# Fitting an antibody to the strands of a GNAT acetyltransferase

The surface in question is a patch of beta strands and neighboring loops on a GNAT family acetyltransferase from Brevibacterium. The binder is an antibody Fv with a heavy and a light chain.

Target sequence: MLRPFLAQTVNWSIDSPPLSDAQIAADDVLAGYLDGWGRPGDTGVVILDEEEQAVGAAWVRLPHDGWRGLGWAGDQIPELRIAVDPAAQGNGYGTHLLRAVLDLLRLSGRGSVSLAVHELNTAGEFFAANGFVIAGREGGADILLRSI

Starting design: VH: DVQLQESGPSLVKPSQTLSLTCSVTGDSITNELWSWIRKFPGNRLEYMGFVLSGDDAIYNPSLKSRISITRDTSKNQYYLDLNSVTTEDTATYYCANFNGDYWGQGTLVTVSA VL: DIVLTQSPATLSVTPGNSVSLSCRASQSVSNILHWYQQKSHESPRLLIKYASQSESGIPSRFSGSGSGTDFTLSINSVETEDFGMYFCQQQARFLWTFGGGTKLEIK

Structure prediction before any mutation:
Amino acid sequence: MLRPFLAQTVNWSIDSPPLSDAQIAADDVLAGYLDGWGRPGDTGVVILDEEEQAVGAAWVRLPHDGWRGLGWAGDQIPELRIAVDPAAQGNGYGTHLLRAVLDLLRLSGRGSVSLAVHELNTAGEFFAANGFVIAGREGGADILLRSI
Amino acid sequence: DVQLQESGPSLVKPSQTLSLTCSVTGDSITNELWSWIRKFPGNRLEYMGFVLSGDDAIYNPSLKSRISITRDTSKNQYYLDLNSVTTEDTATYYCANFNGDYWGQGTLVTVSA
Amino acid sequence: DIVLTQSPATLSVTPGNSVSLSCRASQSVSNILHWYQQKSHESPRLLIKYASQSESGIPSRFSGSGSGTDFTLSINSVETEDFGMYFCQQQARFLWTFGGGTKLEIK
């Protein structure tokens, strides 16, 4: 269920050629956001429209043996991915997903969360409005951090 | 309005631990990330690190073996401990939020026998 | 570590004249370069973030420009309250570092 949303986070720009599912699966960093889902610290939410179709998802994963995501900020800091289908954007689903996953993190005793957003991706404005700060830049992506 | 104030000793002997407190008013410390920065004689500024929730902090690698930055949400304070100080640690110490919008007034700490 | 080199070390100016302060990074910091002012016996004050974005309440005579490795803080029509130290800081790659500063003083 989350794999289409992972592809959306990877293929955020319409001005760039998209990576195929096979190309994402072959990239150990990108694939690691979902490979072997069900590890300790894995949690996520999916949001459904009125027709019970998944239109967005937010999920987190801790760094694990041999894997660090693009937004790694520390081995105890879960890394977030979040996407809303383009056709469903502008309905508050992103804010709702973010609040829900932050609540799950708080209940599980986590005190912070990170993510990577490409420096040209306008989604960075959404995260800034929701309490994230830029803590660095690596490979053209901003590493964002938020206290919970 | 958010305000920060450093407190602690102004004189510390070599080999001792330098311990400082930053008291934050006007906002909860859970709403931001919080830093320690020091200014040496000669106007050189050095970033020491910042505290994350859940006992995590990110430290200047040159200080990593002897620095600790922690927070106490019930007191709305965060702390600096710097072990095994030398005269080279003489500086004005500042607390600040991560984005640099708010700074304490600074406290001069002299390390001298 | 990314080294930030500020020049000149001291800049003497008559009030009313305009000046430019330079900050050069040892490697690219993209646009994640901030400018601080610090007057005697005061804490640093954030003026400009992300190379060119003025903080709220900062006089319009202050402006920033640059990207990558070369950055400039400009002060049009310097006022007597502007004298003091100016520091650049990068937050693109940890350890976050400061420049050595430029002292702006009355000529």
């Amino acid at each position: 269920m989350l794999r289409p949303f992972l592809a959306q986070t990877v293929n955020w720009s319409i001005d760039s050629p998209p990576l195929s599912d096979a190309q994402i699966a072959a990239d150990d960093v990108l694939a690691g956001y979902l490979d072997g889902w069900g590890r300790p610290g894995d949690t996520g939410v999916v949001i459904l429209d009125e027709e019970e179709q998944a239109v967005g998802a937010a999920w987190v994963r801790l760094p694990h043996d041999g894997w660090r995501g693009l937004g790694w900020a520390g081995d105890q800091i879960p890394e977030l991915r979040i996407a809303v289908d383009p056709a469903a954007q502008g309905n508050g689903y992103g804010t709702h997903l973010l609040r829900a996953v932050l609540d799950l993190l708080r209940l599980s005793g986590r005190g912070s969360v990170s993510l990577a957003v490409h420096e040209l991706n306008t989604a960075g404005e959404f995260f800034a409005a929701n309490g994230f700060v830029i803590a660095g830049r690596e490979g053209g992506a901003d590493i964002l951090l938020r206290s919970i | 309005d958010v305000q920060l104030q450093e407190s602690g000793p102004s004189l510390v002997k070599p080999s001792q631990t330098l311990s400082l407190t930053c008291s934050v008013t006007g906002d909860s410390i859970t709403n931001e990330l919080w830093s320690w920065i020091r200014k040496f004689p000669g106007n050189r500024l050095e970033y020491m690190g910042f505290v994350l929730s859940g006992d995590d902090a990110i430290y200047n690698p040159s200080l990593k073996s002897r620095i600790s930055i922690t927070r106490d949400t019930s007191k709305n304070q965060y702390y600096l401990d710097l072990n095994s100080v030398t005269t080279e640690d003489t500086a004005t110490y500042y607390c600040a939020n991560f984005n640099g919008d708010y700074w304490g007034q600074g406290t001069l700490v002299t390390v001298s026998a | 570590d990314i080294v930030l080199t500020q020049s000149p070390a001291t800049l003497s100016v008559t009030p009313g004249n305009s000046v430019s302060l330079s900050c050069r990074a040892s490697q690219s910091v993209s646009n994640i370069l901030h400018w601080y002012q610090q007057k005697s016996h005061e804490s640093p004050r954030l003026l400009i973030k992300y190379a060119s974005q003025s903080e709220s309440g900062i006089p319009s005579r202050f402006s920033g420009s640059g990207s990558g490795t070369d950055f400039t803080l400009s002060i049009n029509s310097v006022e007597t309250e502007d004298f003091g130290m100016y520091f650049c800081q990068q937050q693109a790659r940890f350890l976050w570092t400061f420049g050595g500063g430029t002292k702006l003083e009355i000529k």

Residues are numbered sequentially along each chain, not by an antibody convention. Every structure and change in binding described here is computed, with nothing measured at the bench. Each round makes replacements in the running best, which at first is the starting design, an antibody with no reliable placement on the target.

## Heavy CDR-H2 and CDR-H3

What happens with heavy L to Y at position 52 and heavy F to I at position 98? The pair is predicted to bind worse than the start. CDR-H2 gains a ring and CDR-H3 loses one, but neither design is placed firmly enough for contacts to explain the result.

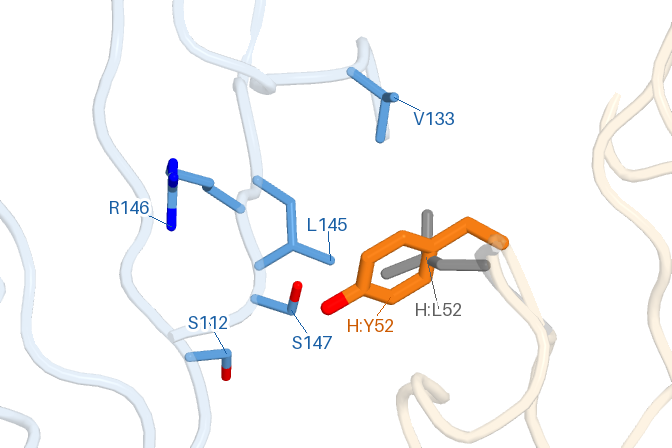
Heavy L to Y at position 52 near target S112, L145 and S147, with the old binder laid onto the new pose (old side chain gray, new orange, target blue). Dashes in these pictures mark polar contacts in a single prediction; the discussion ignores those that don't recur across predictions.

How does heavy G to T at position 54 fare? It is computed to be unfavorable. Threonine restricts a loop more than glycine does, but with the placement still uncertain, the cause is unknown.

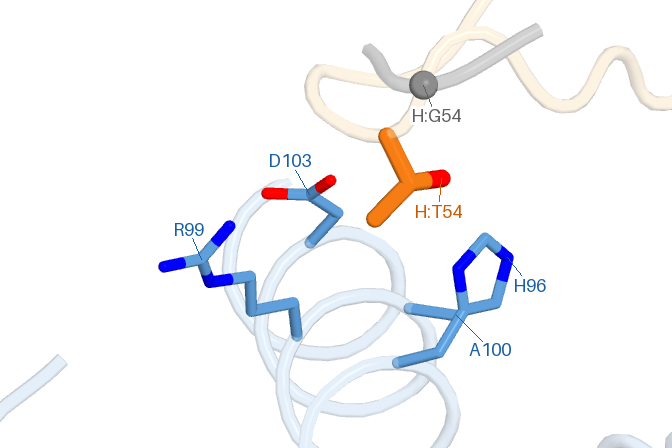
Heavy G to T at position 54 near target H96, R99 and D103, with the old binder laid onto the new pose.

What about three heavy replacements together: A to P at position 57, F to Y at position 98 and D to E at position 101? They are predicted to weaken binding. There are again no dependable contacts to read, and the start remains the running best.

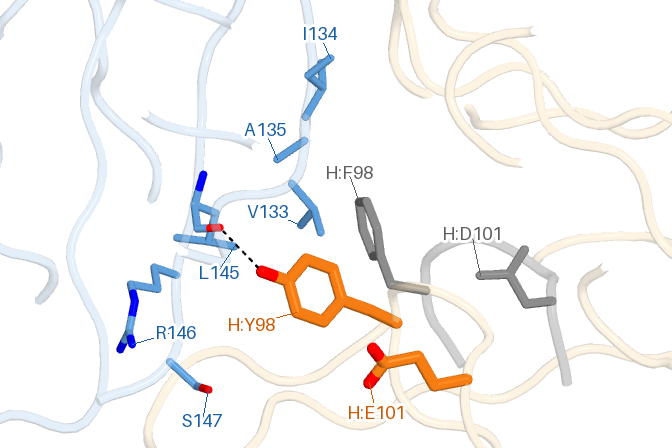
Heavy F to Y at position 98 and D to E at position 101, with target V133, A135 and L145.

## Light CDR-L1 and the strand around target R137

What comes of light I to L at position 32? The design is predicted to bind far better and becomes the running best. The antibody now takes a well-defined position, with light L32 lying against target I134, G136 and R137.

Isoleucine and leucine are the same size, but leucine branches one carbon farther from the backbone. That shape may fit better over target G136, where the absence of a side chain leaves room. With no trustworthy earlier pose to compare, this is an inference.

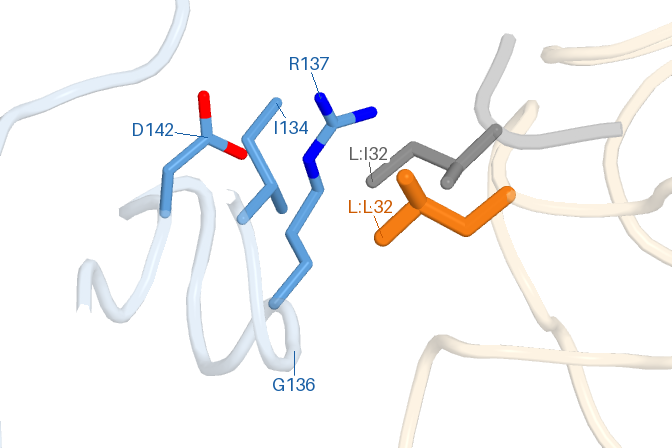
Light I to L at position 32, with target I134, G136 and R137.

Next door, what does light N to Y at position 31 do? It is predicted to be harmful and is dropped. Light N31 hydrogen-bonds to target R137, whereas the longer tyrosine bonds to target D142. A compact polar residue may suit this spot better.

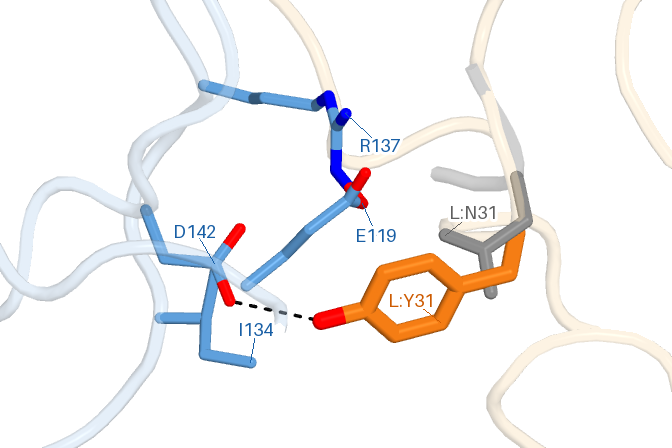
Light N to Y at position 31, with target R137 and D142.

## Heavy CDR-H2 and light CDR-L3

Suppose heavy L to V at position 52 comes with light A to F at position 92: what follows? Together they are predicted to strengthen binding, and both are carried forward.

Heavy L52 rests on target S112 and L145, while the shorter valine meets target I77 and makes a backbone hydrogen bond with target S112. Light A92 has a backbone-to-backbone bond with target R137, and the phenylalanine instead packs against that arginine, whose long side chain offers a ring a good surface. Elsewhere, heavy T30 gains a backbone bond to target S147 and contact with target I148, and heavy framework R71 bonds to the backbone of target G111. Neither replacement can be credited alone.

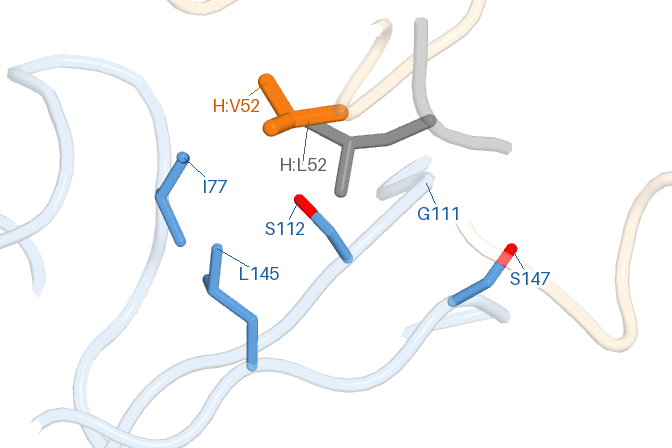
Heavy L to V at position 52, with target I77, S112 and L145.

How does the design take heavy V to I at position 52, light S to L at position 30 and light R to G at position 93? It is predicted to bind far worse, and its placement becomes uncertain. In the running best, heavy V52 touches target I77, light S30 hydrogen-bonds to target R137, and light R93 forms a salt bridge with target E138. Leucine and glycine cannot supply those polar side-chain interactions, and isoleucine adds bulk, so any of the three could contribute.

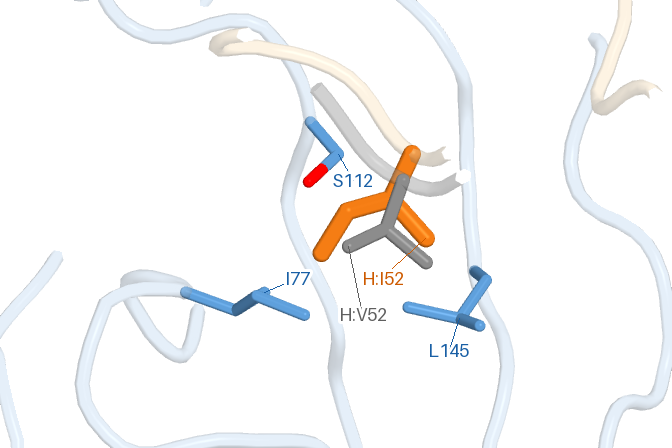
Heavy V to I at position 52 near target I77, S112 and L145, with the variant laid onto the earlier pose.

What does light F to Y at position 92 bring? The added hydroxyl is computed to be unfavorable, so phenylalanine stays. Both rings lie against target R137. Heavy R71 loses its bond to target G111, but the local contacts do not explain the result.

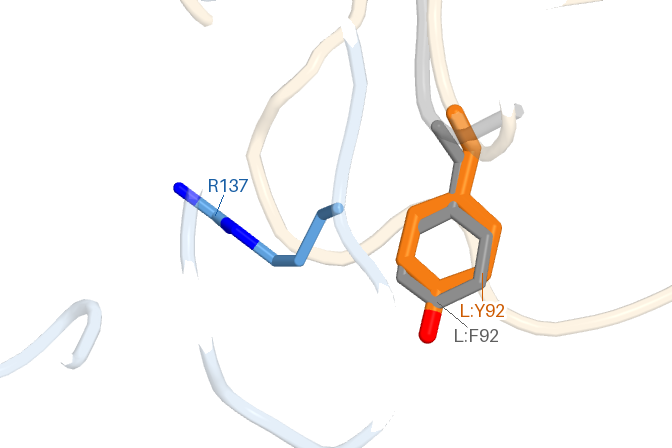
Light F to Y at position 92, with target R137.

## The CDR1 loops and heavy CDR-H3

How does light N to Y at position 31 behave in the present running best? It is predicted to weaken binding here too. Light N31 now only grazes target R137, while tyrosine packs against target I134 and R137 and bonds to target D142. Meanwhile, the bond from heavy R71 to target G111 disappears. The ring may shift the antibody's overall seating, so that extra local contact brings no net benefit.

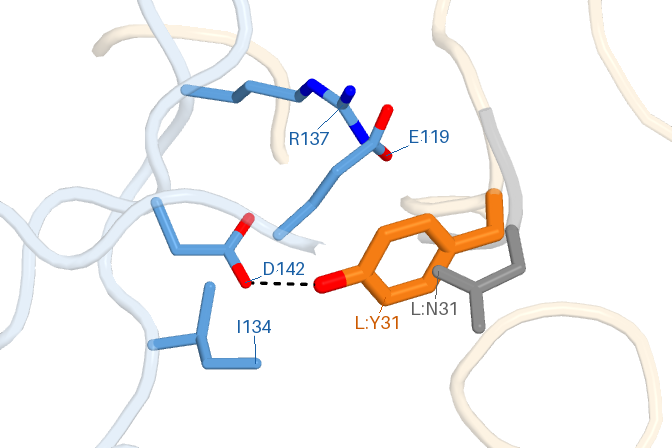
Light N to Y at position 31, with target I134, R137 and D142.

What results from heavy T to S at position 30, heavy F to L at position 98 and light R to L at position 93? The set is predicted to be damaging. Heavy S30 keeps the backbone bond to target S147 but loses threonine's contact with target I148. Heavy F98 spans target V133, I134 and A135, of which leucine reaches only the first. Light L93 gives up the salt bridge to target E138 and merely brushes target R137. Each replacement removes something, and their effects cannot be separated.

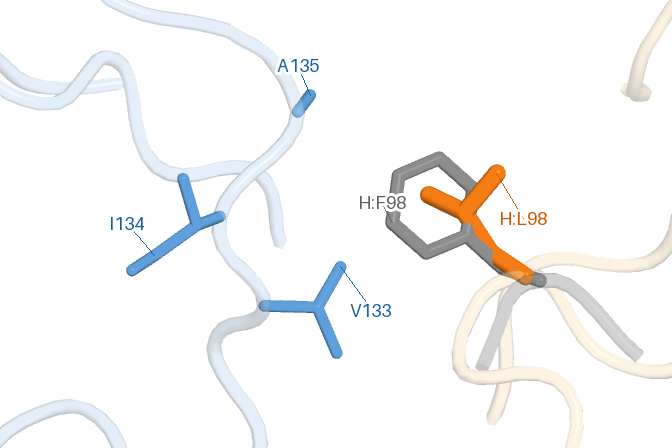
Heavy F to L at position 98, with target V133, I134 and A135.

What if heavy N to E at position 99 accompanies light N to Y at position 31? This pair is predicted to bind worse. Heavy E99 packs against target V133, which asparagine hardly reaches, and light Y31 turns a faint touch on target R137 into packing and a hydrogen bond. Yet heavy R71 again loses target G111. Tyrosine appears in a poorer design even when it bonds to target R137, so that bond alone is unlikely to decide the matter.

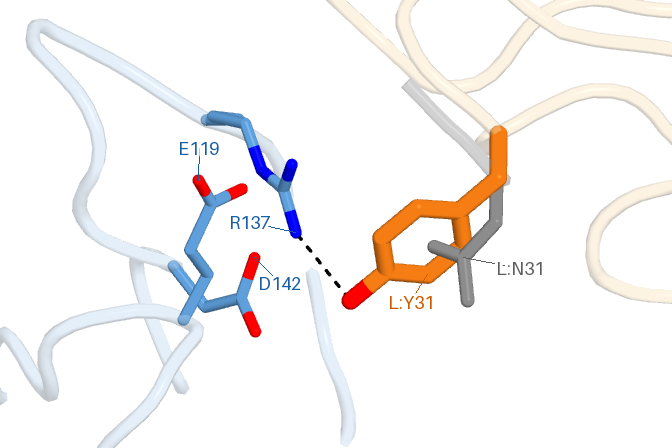
Light N to Y at position 31, with target E119, R137 and D142.

And heavy L to F at position 33, on its own? It is predicted to be very harmful, leaving no dependable pose. Heavy L33 sits against target L145 and S147. Both side chains are hydrophobic, so the likely difficulty is fitting a broad, rigid ring into the leucine's place. The running best is unchanged.

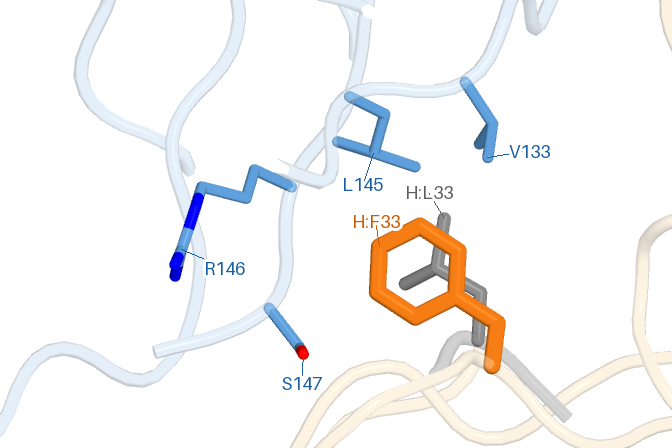
Heavy L to F at position 33, with target V133, L145 and S147.

## Across the strands and neighboring loops

Where do heavy D to R at position 55, heavy I to F at position 58 and light Q to N at position 91 lead? The combination is predicted to be advantageous, and all three enter the running best.

Heavy D55 has no consistent partner, whereas arginine reaches the backbone of target G109, although it also approaches the like charge of target R110. Heavy I58 only skims target A73 and L145, while phenylalanine packs against both and against target I77, plausibly covering this hydrophobic patch more fully. Light N91 keeps glutamine's bond to the backbone of target I134.

Nearby contacts rearrange too. Heavy V52 gains packing and a backbone bond with target S147, and heavy D56 meets target I77. Heavy T30 and E32 lose their backbone bonds to target S147, and heavy T30 leaves target I148. The predicted gain belongs to the whole set.

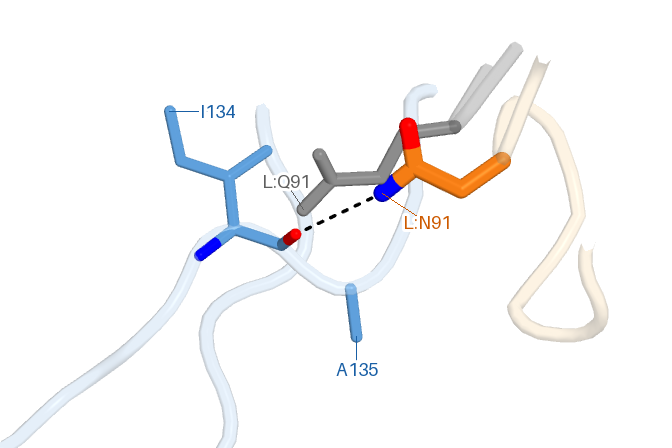
Light Q to N at position 91, with target I134 and A135.

What is the effect of heavy V to N at position 52 with light L to Q at position 32? They are predicted to weaken binding greatly, and the antibody no longer has a clear placement. Heavy V52 lies against target S112 and S147, and light L32 against target I134, G136 and R137. Burying an amide is costly unless it finds hydrogen-bond partners, which may be the trouble at either site.

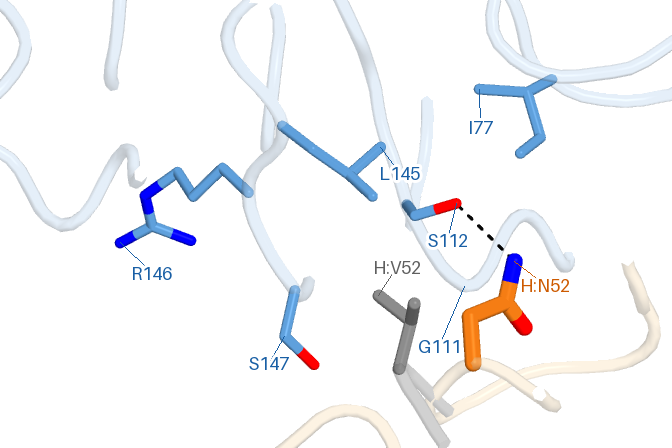
Heavy V to N at position 52, with target I77, S112 and S147.

How do heavy L to F at position 33, heavy N to M at position 99 and light S to Y at position 30 work together? They are computed to be strongly unfavorable, and the antibody adopts a different pose. Heavy F33 keeps leucine's contact with target L145 and adds target S112. Heavy position 99 trades a faint touch on target V133 for one on target S147. Light Y30 lies on target E125 and A128, abandoning serine's bond to target R137. Heavy F33 is a reasonable suspect given its earlier result, but this round does not isolate it.

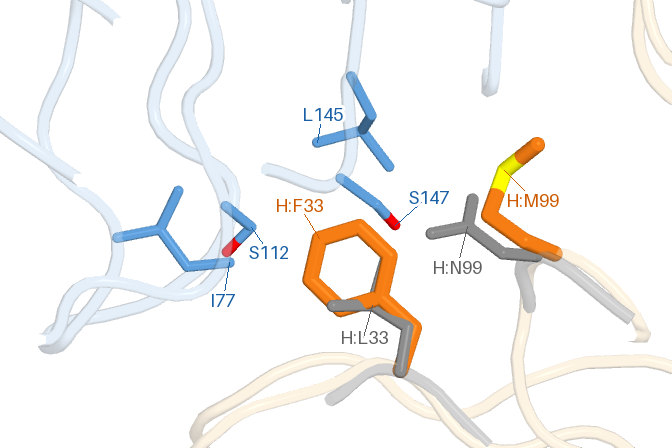
Heavy L to F at position 33 and N to M at position 99 near target S112, L145 and S147, with the old binder laid onto the new pose.

## The whole interface

The best design overall carries heavy V52, R55 and F58 with light L32, N91 and F92. It has a confidently modelled interface and is predicted to bind far better than the start.

Final design: VH: DVQLQESGPSLVKPSQTLSLTCSVTGDSITNELWSWIRKFPGNRLEYMGFVVSGRDAFYNPSLKSRISITRDTSKNQYYLDLNSVTTEDTATYYCANFNGDYWGQGTLVTVSA VL: DIVLTQSPATLSVTPGNSVSLSCRASQSVSNLLHWYQQKSHESPRLLIKYASQSESGIPSRFSGSGSGTDFTLSINSVETEDFGMYFCQQNFRFLWTFGGGTKLEIK

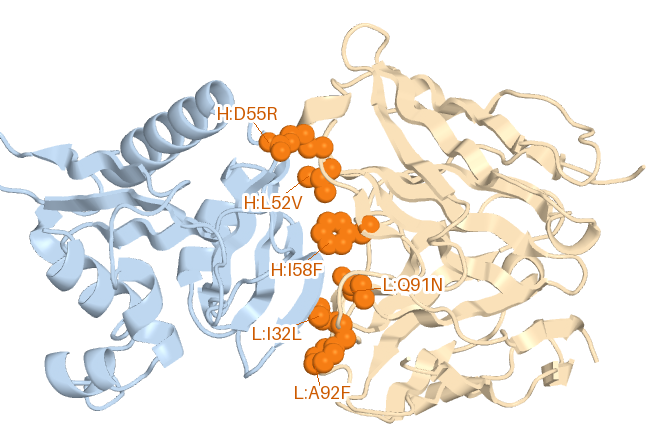
The final complex, with the target pale blue, the binder pale orange and side chains that differ from the start as orange spheres.

Along the target strand from I134 to E138, the predictions favor leucine at light 32, the only gain traced to a single replacement. Around it they favor small polar residues at light 30 and 31 and phenylalanine at light 92, all facing target R137, with arginine at light 93 opposite target E138. Light N91, F92 and F94 hydrogen-bond to this strand's backbone in the final model.

Around target L145, the predictions favor hydrophobic side chains of fitting size: leucine at heavy 33, valine at heavy 52 and phenylalanine at heavy 58, with another phenylalanine at heavy 98 over target V133 and A135. Heavy R55, D56 and R71 add hydrogen bonds to target G109, S112 and S147, respectively. The preferences at heavy 52, 55, 58 and 98 and light 30, 91 and 93 rest on combined replacements and are less certain.

The predictions argue directly against phenylalanine at heavy 33 and tyrosine at light 31 or 92. More tentatively, they favor keeping amides out of heavy 52 and light 32 and preserving the salt bridge to target E138.